# Fitting an antibody to a mycobacterial DUF732 protein

A surface that mixes acidic and oily side chains poses a chemical problem: a binder must cover the oily groups without stripping water from charges it cannot pair. The target here, a DUF732 domain-containing protein from Mycobacteriaceae, offered such a surface to an antibody Fv. All structures and binding effects described here are computational predictions, not measurements.

Target sequence: MSDADSGRVAFIGTLDLFDVPYGSEDGAVQQAKGLCLWYEVNDTFFEMGAAQLLKENPEFTPEDAGHFAGAATAIYCPEHGPKGGG

Starting antibody: VH: QVQLQESGPGLVKPSETLSLTCTVSGGSISGYSWSWIRQPPGKGLEWIGYIKASGSTKYNPSLKSRVTISVDTAKNQFSLNLNSVTAADTAVYYCARSKMKEDSSGIAYREGDVWGQGTPVTVSS VL: DIVMTQSPLSLPVTPGEPASMSCRSSQSLVLSPGLSVLDWYLQKPGQSPQLLIYLASNRFSGVSDRFSGSGSGTNFTLKISRVEAEDVGVYYCMQKLSLPRTFGPGTKVDIK

Computed backbone of the complex, before any changes:
Amino acid sequence: MSDADSGRVAFIGTLDLFDVPYGSEDGAVQQAKGLCLWYEVNDTFFEMGAAQLLKENPEFTPEDAGHFAGAATAIYCPEHGPKGGG
Amino acid sequence: QVQLQESGPGLVKPSETLSLTCTVSGGSISGYSWSWIRQPPGKGLEWIGYIKASGSTKYNPSLKSRVTISVDTAKNQFSLNLNSVTAADTAVYYCARSKMKEDSSGIAYREGDVWGQGTPVTVSS
Amino acid sequence: DIVMTQSPLSLPVTPGEPASMSCRSSQSLVLSPGLSVLDWYLQKPGQSPQLLIYLASNRFSGVSDRFSGSGSGTNFTLKISRVEAEDVGVYYCMQKLSLPRTFGPGTKVDIK
Repeated sequence: MSDADSGRVAFIGTLDLFDVPYGSEDGAVQQAKGLCLWYEVNDTFFEMGAAQLLKENPEFTPEDAGHFAGAATAIYCPEHGPKGGG
Repeated sequence: QVQLQESGPGLVKPSETLSLTCTVSGGSISGYSWSWIRQPPGKGLEWIGYIKASGSTKYNPSLKSRVTISVDTAKNQFSLNLNSVTAADTAVYYCARSKMKEDSSGIAYREGDVWGQGTPVTVSS
Repeated sequence: DIVMTQSPLSLPVTPGEPASMSCRSSQSLVLSPGLSVLDWYLQKPGQSPQLLIYLASNRFSGVSDRFSGSGSGTNFTLKISRVEAEDVGVYYCMQKLSLPRTFGPGTKVDIK
């Protein structure tokens, strides 16, 4: 299993573990990568990305947004994780 | 204490729609996943799907074309509709609530797991 | 779909003795190193299922320490250190790694 395949399994599996809503798996992965780019462009801290997700996804609770951002950053951009710098 | 109670007709004719409601007492619909699971007589458990208070759903692909789960937050209820039933849909139907959380160290744990008592449904002419 | 299997399907026990049962998945249930997404439920006669063990080895709140879960990947074990009459019922494993969530066929524990 490639690192990309392994990362995808870990990302989607975390969403499923916490019942975070998403449409398709491919769409969720692209949204995670988009969030990582958003962090790079905005040069900001973790909680701002979670807040942005909450604005963009009305079906998310604040907890859903946190789980999504945590999983996305852990897999695709660890430098933007909750204890990382922006 | 959160309690879940299934209700609906115990007998449904083939080709008709099975409709069940789960009433939640002692807690709010918000913040949890609300599931339907069924158990045919003498057999194991089959996950049907879940809904969140937002209306977001996930369904078992084997049932997806026939199943709809809905939520009514004002009544603190969620519901199951299963279209075009056959004898194979005869089962005890359970509603359930669960939630997985993380502690301050990021370790996942189960906050709660609550099931209704189940309601038998027979599909017969 | 991840297929779950369990053995034995029937497990006659004597109160006071230990009991052991196994669960196997058609695919690895590892989410991350050391974390397998496998739950165990007990359904006592006439009752709905109740959670015993989550994430392979964690006892759910209020579950007796006579119950322990172990295993990783594709092979999992539930043990009861000393069986009591109240332990009678059907034990199901369930994977929660991927959708749809799937259950094993159950191990029925009965007093001899």

Antibody residues are marked HC (heavy chain) or LC (light chain) and numbered sequentially along each chain; unmarked residues are the target's. The site centred on helical Leu17 and Phe18 and the loop bearing Asp19 and Pro21. Each trial was built on, and compared with, the best design so far.

## Trial 1: HC Ser33→Phe / LC Lys96→Asp / LC Leu97→Val

HC Ser33 hydrogen-bonded to Asp19, while LC Lys96 and LC Leu97 grazed the region around Asp16. The variant was thought to be far less able to bind and was dropped. No reliable pose emerged. Phenylalanine may have crowded Asp19, and the new aspartate may have repelled it.

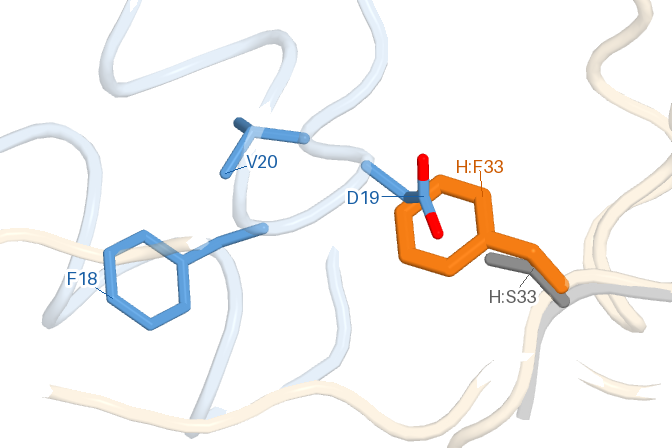
HC Ser33→Phe overlaid on the earlier pose near Phe18, Asp19 and Val20, with the old side chain gray, the new one orange and target residues blue. Only one of the repeated predictions is pictured each time, with dashes for its possible hydrogen bonds; the text counts only contacts that most of the models share.

## Trial 2: HC Ser33→Arg / HC Ser54→Gln / LC Arg101→Tyr

HC Ser33 met Asp19 and HC Ser54 touched Glu59. LC Arg101 salt-bridged Asp19 and hydrogen-bonded to the Asp16 backbone. Scoring suggested much poorer binding, with no dependable pose. Tyrosine could not keep the salt bridge, and an arginine added elsewhere apparently did not compensate.

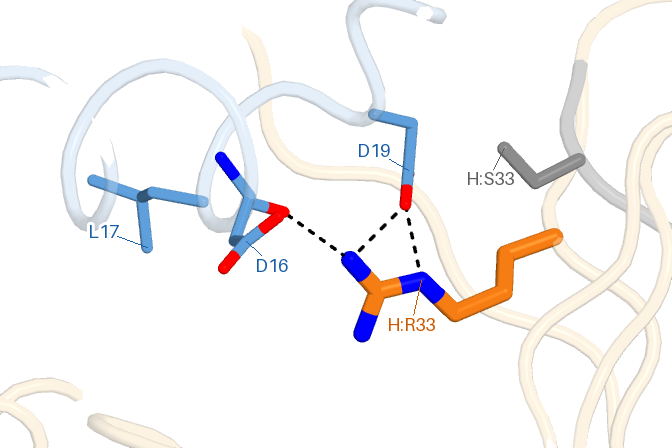
HC Ser33→Arg with Asp16, Leu17 and Asp19.

## Trial 3: HC Ser56→Leu / LC Leu97→Ile / LC Arg101→Ile

HC Ser56 rested on Pro21, LC Leu97 brushed Gly13 and Asp16, and LC Arg101 paired with Asp19. The replacements were predicted to render the binder far less potent. The pose was again uncertain, with loss of LC Arg101 the shared suspect.

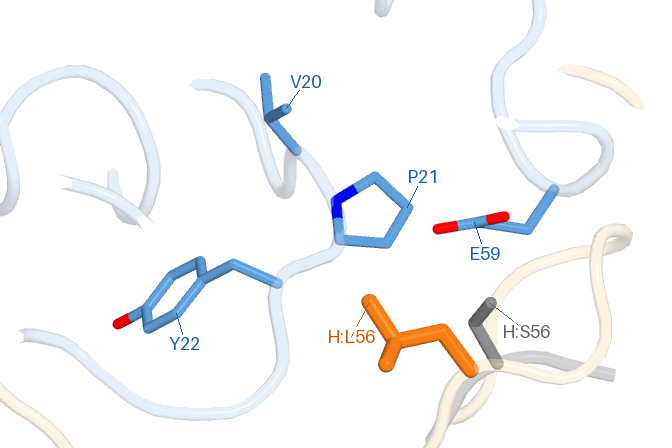
HC Ser56→Leu overlaid on the earlier pose near Pro21, Tyr22 and Glu59.

## Trial 4: LC Ser32→Ile / LC Pro33→Lys / LC Lys96→Arg

LC Ser32 and LC Pro33 had no lasting target contacts, and LC Lys96 skimmed Asp16, Leu17 and Asp19. Predicted binding was enhanced, and this mutant became the best design so far. LC Ile32 just reached Ala10, LC Lys33 stayed clear, and LC Arg96 grazed Asp19. Such faint contacts did not explain the gain.

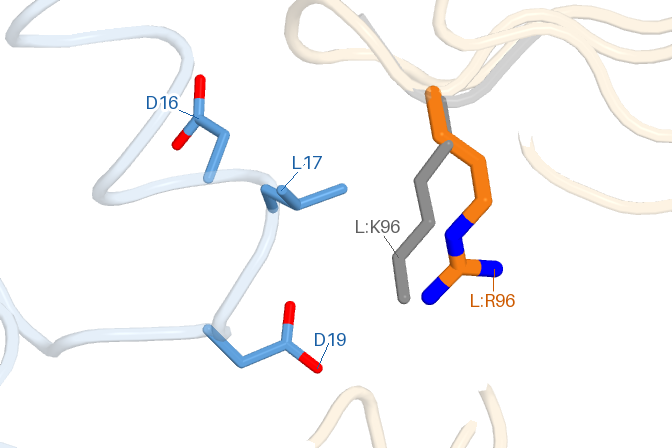
LC Lys96→Arg with Asp16, Leu17 and Asp19.

## Trial 5: HC Lys52→Arg / HC Glu102→Met / LC Leu99→Thr

HC Lys52 bonded to the Asp19 backbone and salt-bridged Asp64. HC Glu102 lay against Phe18 and His67, and LC Leu99 against Asp16. The variant was thought to be much less able to bind and was set aside. With no trustworthy pose, the cause stayed open, though the shorter threonine may have uncovered Asp16.

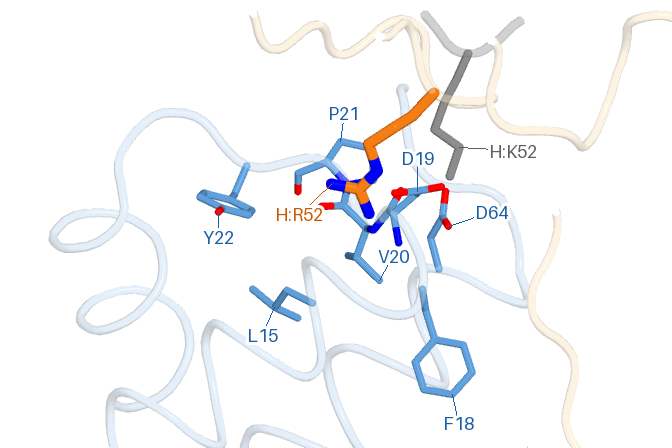
HC Lys52→Arg overlaid on the earlier pose near Asp19, Pro21 and Asp64.

## Trial 6: HC Tyr50→Trp / HC Lys52→Arg / LC Leu35→Trp

HC Tyr50 leaned on Asp19, HC Lys52 linked the Asp19 backbone and Asp64, and LC Leu35 had no steady partner. Scoring suggested far better binding, and all three replacements were carried forward.

HC Trp50 hydrogen-bonded to Asp19 and reached Pro21. HC Arg52 kept the lysine's polar links and lay against Pro21, so arginine here had probably not caused trial 5's loss by itself. LC Trp35 covered Leu17 and Phe18, while LC Leu31 and LC Val37 also closed on Leu17. The indole rings likely helped by burying oily surface and, at HC 50, offering the acid an NH donor.

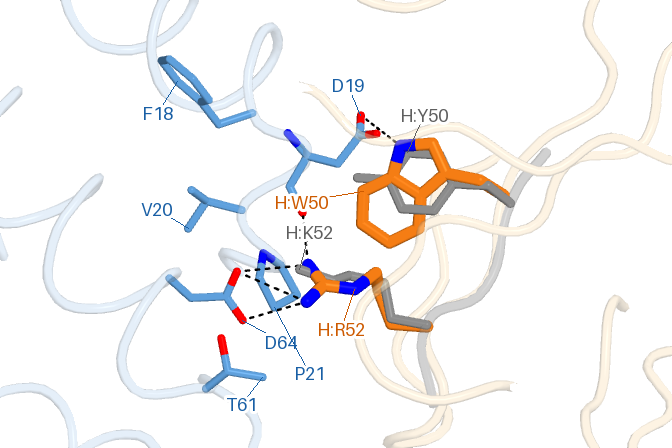
HC Tyr50→Trp and HC Lys52→Arg with Asp19, Pro21 and Asp64.

## Trial 7: HC Ser33→His / HC Arg52→Asn / HC Lys58→Trp

HC Ser33 and HC Arg52 flanked Asp19, and HC Lys58 hydrogen-bonded to the backbone of Tyr22 and Gly23. The changes rendered the binder much less potent in the prediction. HC His33 bonded to Asp19, but the pose shifted: HC Asn52 missed Asp64, HC Trp58 only brushed Glu25, and HC Trp50 left Asp19 and Pro21. The long basic side chains had probably held the loop in register.

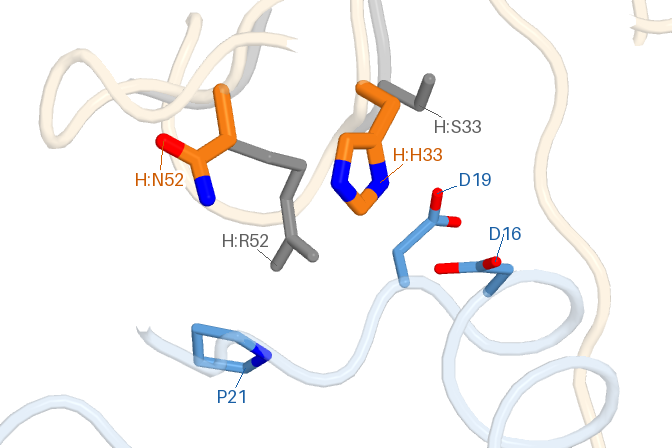
HC Ser33→His and HC Arg52→Asn with Asp16, Asp19 and Pro21, the old binder overlaid on the new pose.

## Trial 8: HC Ser33→Ala / HC Glu102→Met / LC Leu97→Gly

HC Ser33 hydrogen-bonded to Asp19, HC Glu102 touched Phe18, and LC Leu97 grazed Gly13 and Asp16. Computed binding was about preserved, and the mutant was not adopted. HC Ala33 still touched Asp19, and HC Met102 touched Phe18. Elsewhere, LC Ile32 reached Ala74 and Ile75, and LC Arg96 bonded to the Leu17 backbone. The serine's hydrogen bond was either dispensable or offset by these gains.

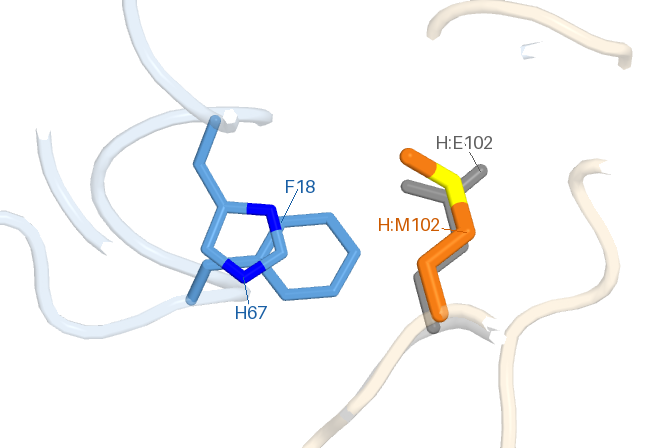
HC Glu102→Met with Phe18 and His67.

## Trial 9: HC Ser33→Gly / HC Glu102→Ile / LC Ile32→Arg

HC Ser33 contacted Asp19, HC Glu102 met Phe18, and LC Ile32 skimmed Ala10, Thr14 and Ile75. The variant was thought to be far less able to bind. HC Ile102 touched Phe18 and His67, but HC Gly33 hardly reached Asp19, LC Arg32 found no partner, and LC Arg101 lost its salt bridge. Glycine may have left Asp19 unsupported, and arginine probably suited the largely nonpolar helix surface poorly.

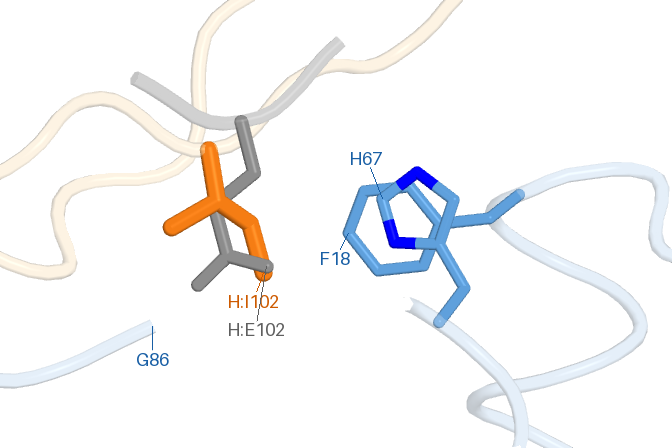
HC Glu102→Ile with Phe18 and His67.

## Trial 10: HC Ser56→Gln / HC Lys99→Gly / HC Glu102→Ala

HC Ser56 brushed Pro21 and Glu59, HC Lys99 salt-bridged Glu63, and HC Glu102 touched Phe18. Scoring suggested poorer binding. HC Gln56 settled against Pro21 and Glu59, and HC Ala102 kept Phe18, but HC Gly99 lost contact. The missing charge pair was the likeliest cost.

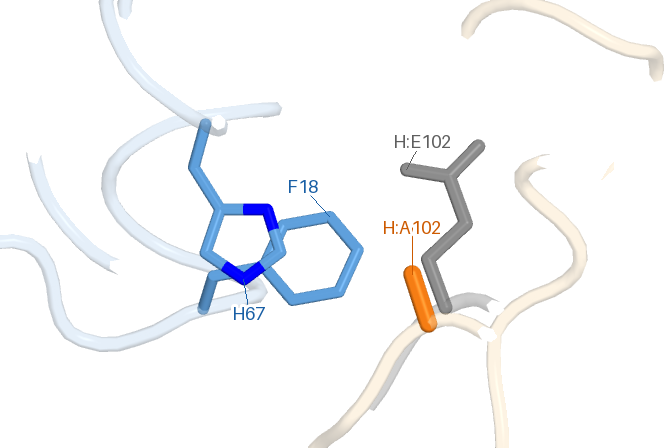
HC Glu102→Ala with Phe18 and His67.

## Trial 11: HC Arg52→Lys / LC Ile32→Ser / LC Trp35→Leu

These reversions removed HC Arg52 from between Asp19 and Asp64, LC Ile32 from near Thr14, and LC Trp35 from Leu17 and Phe18. They were predicted to render the binder far less potent. HC Lys52 reproduced the arginine's contacts, whereas both LC positions disengaged, and LC Leu31 and LC Val37 slipped off Leu17. This pointed toward lost hydrophobic cover, especially the tryptophan's.

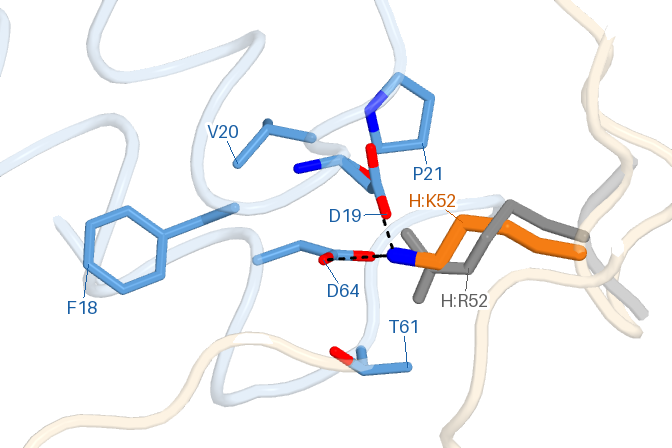
HC Arg52→Lys with Asp19, Pro21 and Asp64.

## Trial 12: HC Lys101→Arg / LC Leu31→Met / LC Leu99→Phe

HC Lys101 grazed Phe18 and Glu63, LC Leu31 lay on Ala10, Gly13 and Leu17, and LC Leu99 lay on Asp16. The mutant's modelled binding was greatly diminished. HC Arg101 stayed peripheral, LC Met31 traded Ala10 and Gly13 for Thr14, and LC Phe99 kept Asp16. HC Arg52 left Pro21 and HC Lys58 lost the Tyr22 backbone, suggesting that a change in shape had unsettled the loop contacts.

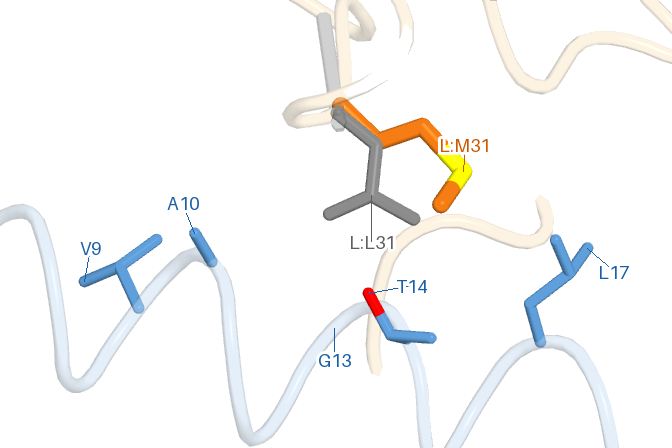
LC Leu31→Met with Ala10, Gly13, Thr14 and Leu17.

## Trial 13: HC Ser33→Ala / LC Val37→Ala / LC Leu97→Gly

HC Ser33 bonded to Asp19, LC Val37 pressed on Leu17, and LC Leu97 skimmed Gly13 and Asp16. The variant was thought to be better able to bind and became the best design so far.

HC Ala33 stayed against Asp19, while LC Ala37 and LC Gly97 touched the target only lightly. LC Ile32 gained a backbone hydrogen bond with Thr14 and contacts with Ala74 and Ile75. Smaller side chains may have let the light chain settle closer. Since trial 8 shared the other replacements, the difference lay in adding LC Ala37, keeping HC Glu102, or both.

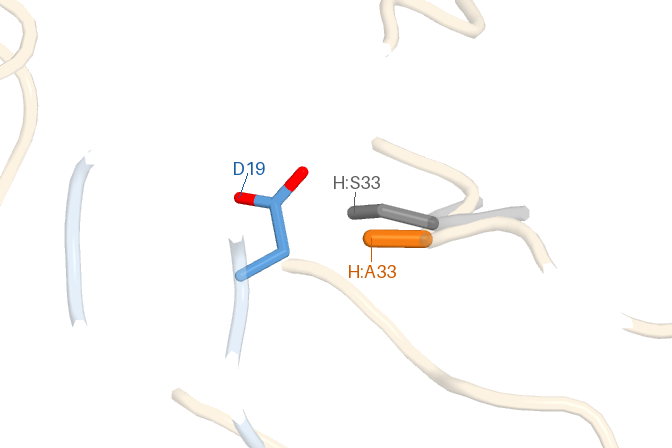
HC Ser33→Ala with Asp19.

## Trial 14: HC Glu102→Thr / LC Leu55→Tyr / LC Leu99→Phe

HC Glu102 brushed Phe18 and His67, LC Leu55 touched Leu17, and LC Leu99 lay on Asp16 with a backbone hydrogen bond. Scoring suggested much poorer binding. HC Thr102 met Phe18 and LC Tyr55 kept Leu17, but LC Phe99 nearly lost Asp16. The Pro21 and Tyr22 contacts lost in trial 12 went again, implicating the shared phenylalanine.

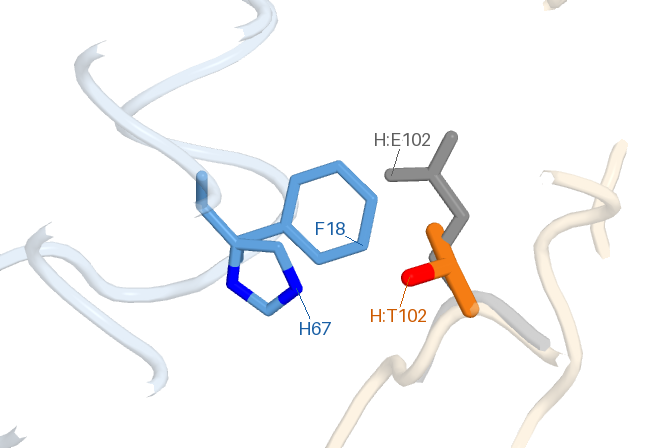
HC Glu102→Thr with Phe18 and His67.

## Trial 15: HC Ser105→Thr / HC Ala108→Ser / LC Ile32→Phe

HC Ser105 grazed Gly85, HC Ala108 grazed Phe18, and LC Ile32 nestled against Thr14, Ala74 and Ile75. The replacements were expected to render the binder far less potent. No reliable pose was found, perhaps because the aromatic ring exceeded the space between the helices.

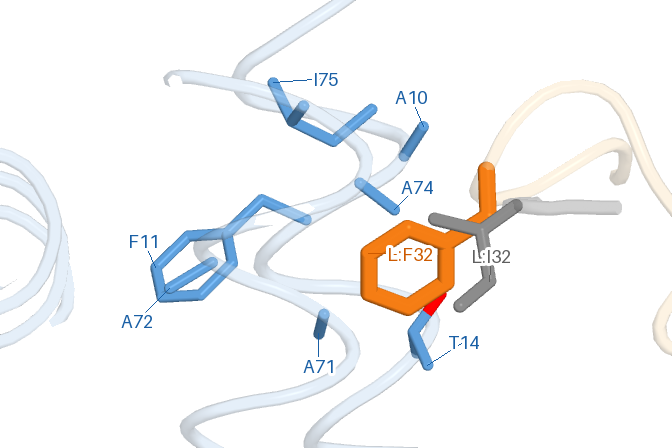
LC Ile32→Phe overlaid on the earlier pose near Thr14, Ala74 and Ile75.

## Trial 16: HC Arg52→Gln / LC Leu31→Phe / LC Arg96→Asp

HC Arg52 paired with Asp64, and LC Leu31 covered Gly13 and Leu17. LC Arg96 now salt-bridged Asp19 and bonded to the Leu17 backbone. Predicted binding was sharply diminished, and the pose was uncertain. Removing positive charges while placing an acid near Asp19 probably opposed this acidic surface.

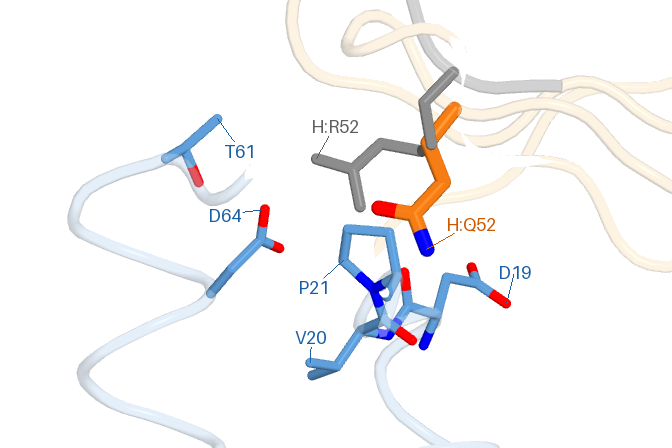
HC Arg52→Gln overlaid on the earlier pose near Asp19, Pro21 and Asp64.

## Trial 17: HC Trp50→Lys / HC Arg52→Ser / LC Arg96→His

HC Trp50 and HC Arg52 gripped Asp19 and Pro21, and LC Arg96 held Leu17 and Asp19. The variant was thought to be less able to bind and was not kept. HC Lys50 formed salt bridges with Asp16 and Asp19, but HC Ser52 lost Asp64, and LC His96 only brushed Gly13 and Leu17. The new charge pairs apparently repaid just part of the loss.

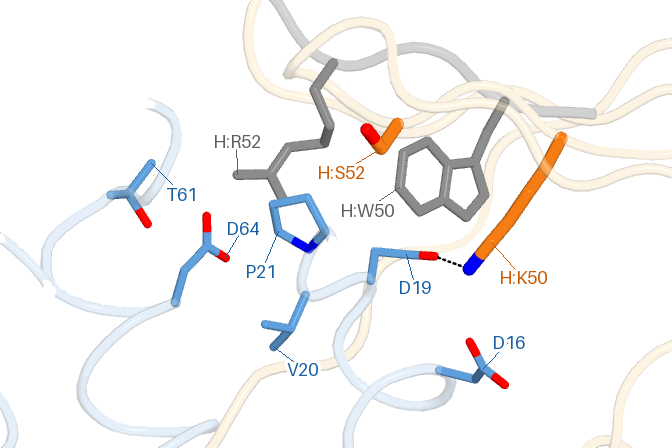
HC Trp50→Lys and HC Arg52→Ser with Asp16, Asp19, Pro21 and Asp64.

## The resulting design

The best design overall came from trial 13 and included the replacements of trials 4 and 6. It was predicted to bind far better than the starting antibody, with a confidently modelled interface.

Final antibody: VH: QVQLQESGPGLVKPSETLSLTCTVSGGSISGYAWSWIRQPPGKGLEWIGWIRASGSTKYNPSLKSRVTISVDTAKNQFSLNLNSVTAADTAVYYCARSKMKEDSSGIAYREGDVWGQGTPVTVSS VL: DIVMTQSPLSLPVTPGEPASMSCRSSQSLVLIKGWSALDWYLQKPGQSPQLLIYLASNRFSGVSDRFSGSGSGTNFTLKISRVEAEDVGVYYCMQRGSLPRTFGPGTKVDIK

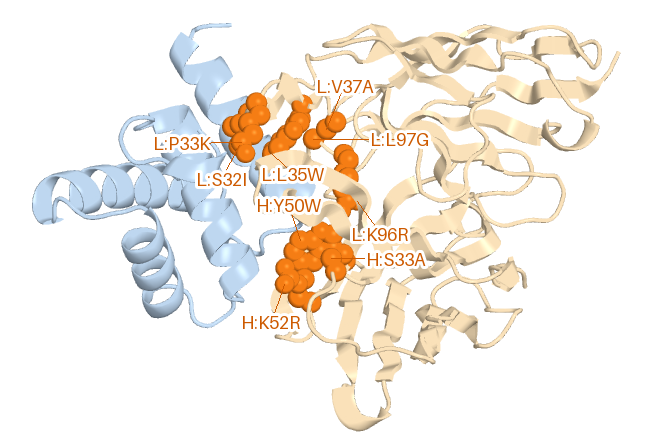
The final complex, with the target pale blue, the binder pale orange and side chains that differ from the start as orange spheres.

## What this target wants from a binder

The predictions favored surrounding Asp19 with positive charge and hydrogen-bond donors: LC Arg96, LC Arg101 and HC Trp50, with a small alanine or serine at HC 33. They also favored long basic side chains at HC 52 for Asp64, HC 58 for the Tyr22 and Gly23 backbone, and HC 99 for Glu63.

Leu17 and Phe18 were best covered by hydrophobic residues: LC Trp35, LC Leu31, LC Leu55 and HC Met100. Medium aliphatic side chains suited LC 32, against Thr14, Ala74 and Ile75, and LC 99, against Asp16. The best design also kept LC 37 and LC 97 small.

The predictions argued against an acid at LC 96, removal of LC Arg101, short neutral residues at HC 52, bulk or glycine at HC 33, and phenylalanine at LC 31, 32 or 99. Because replacements always came in groups, each of these preferences remains an inference.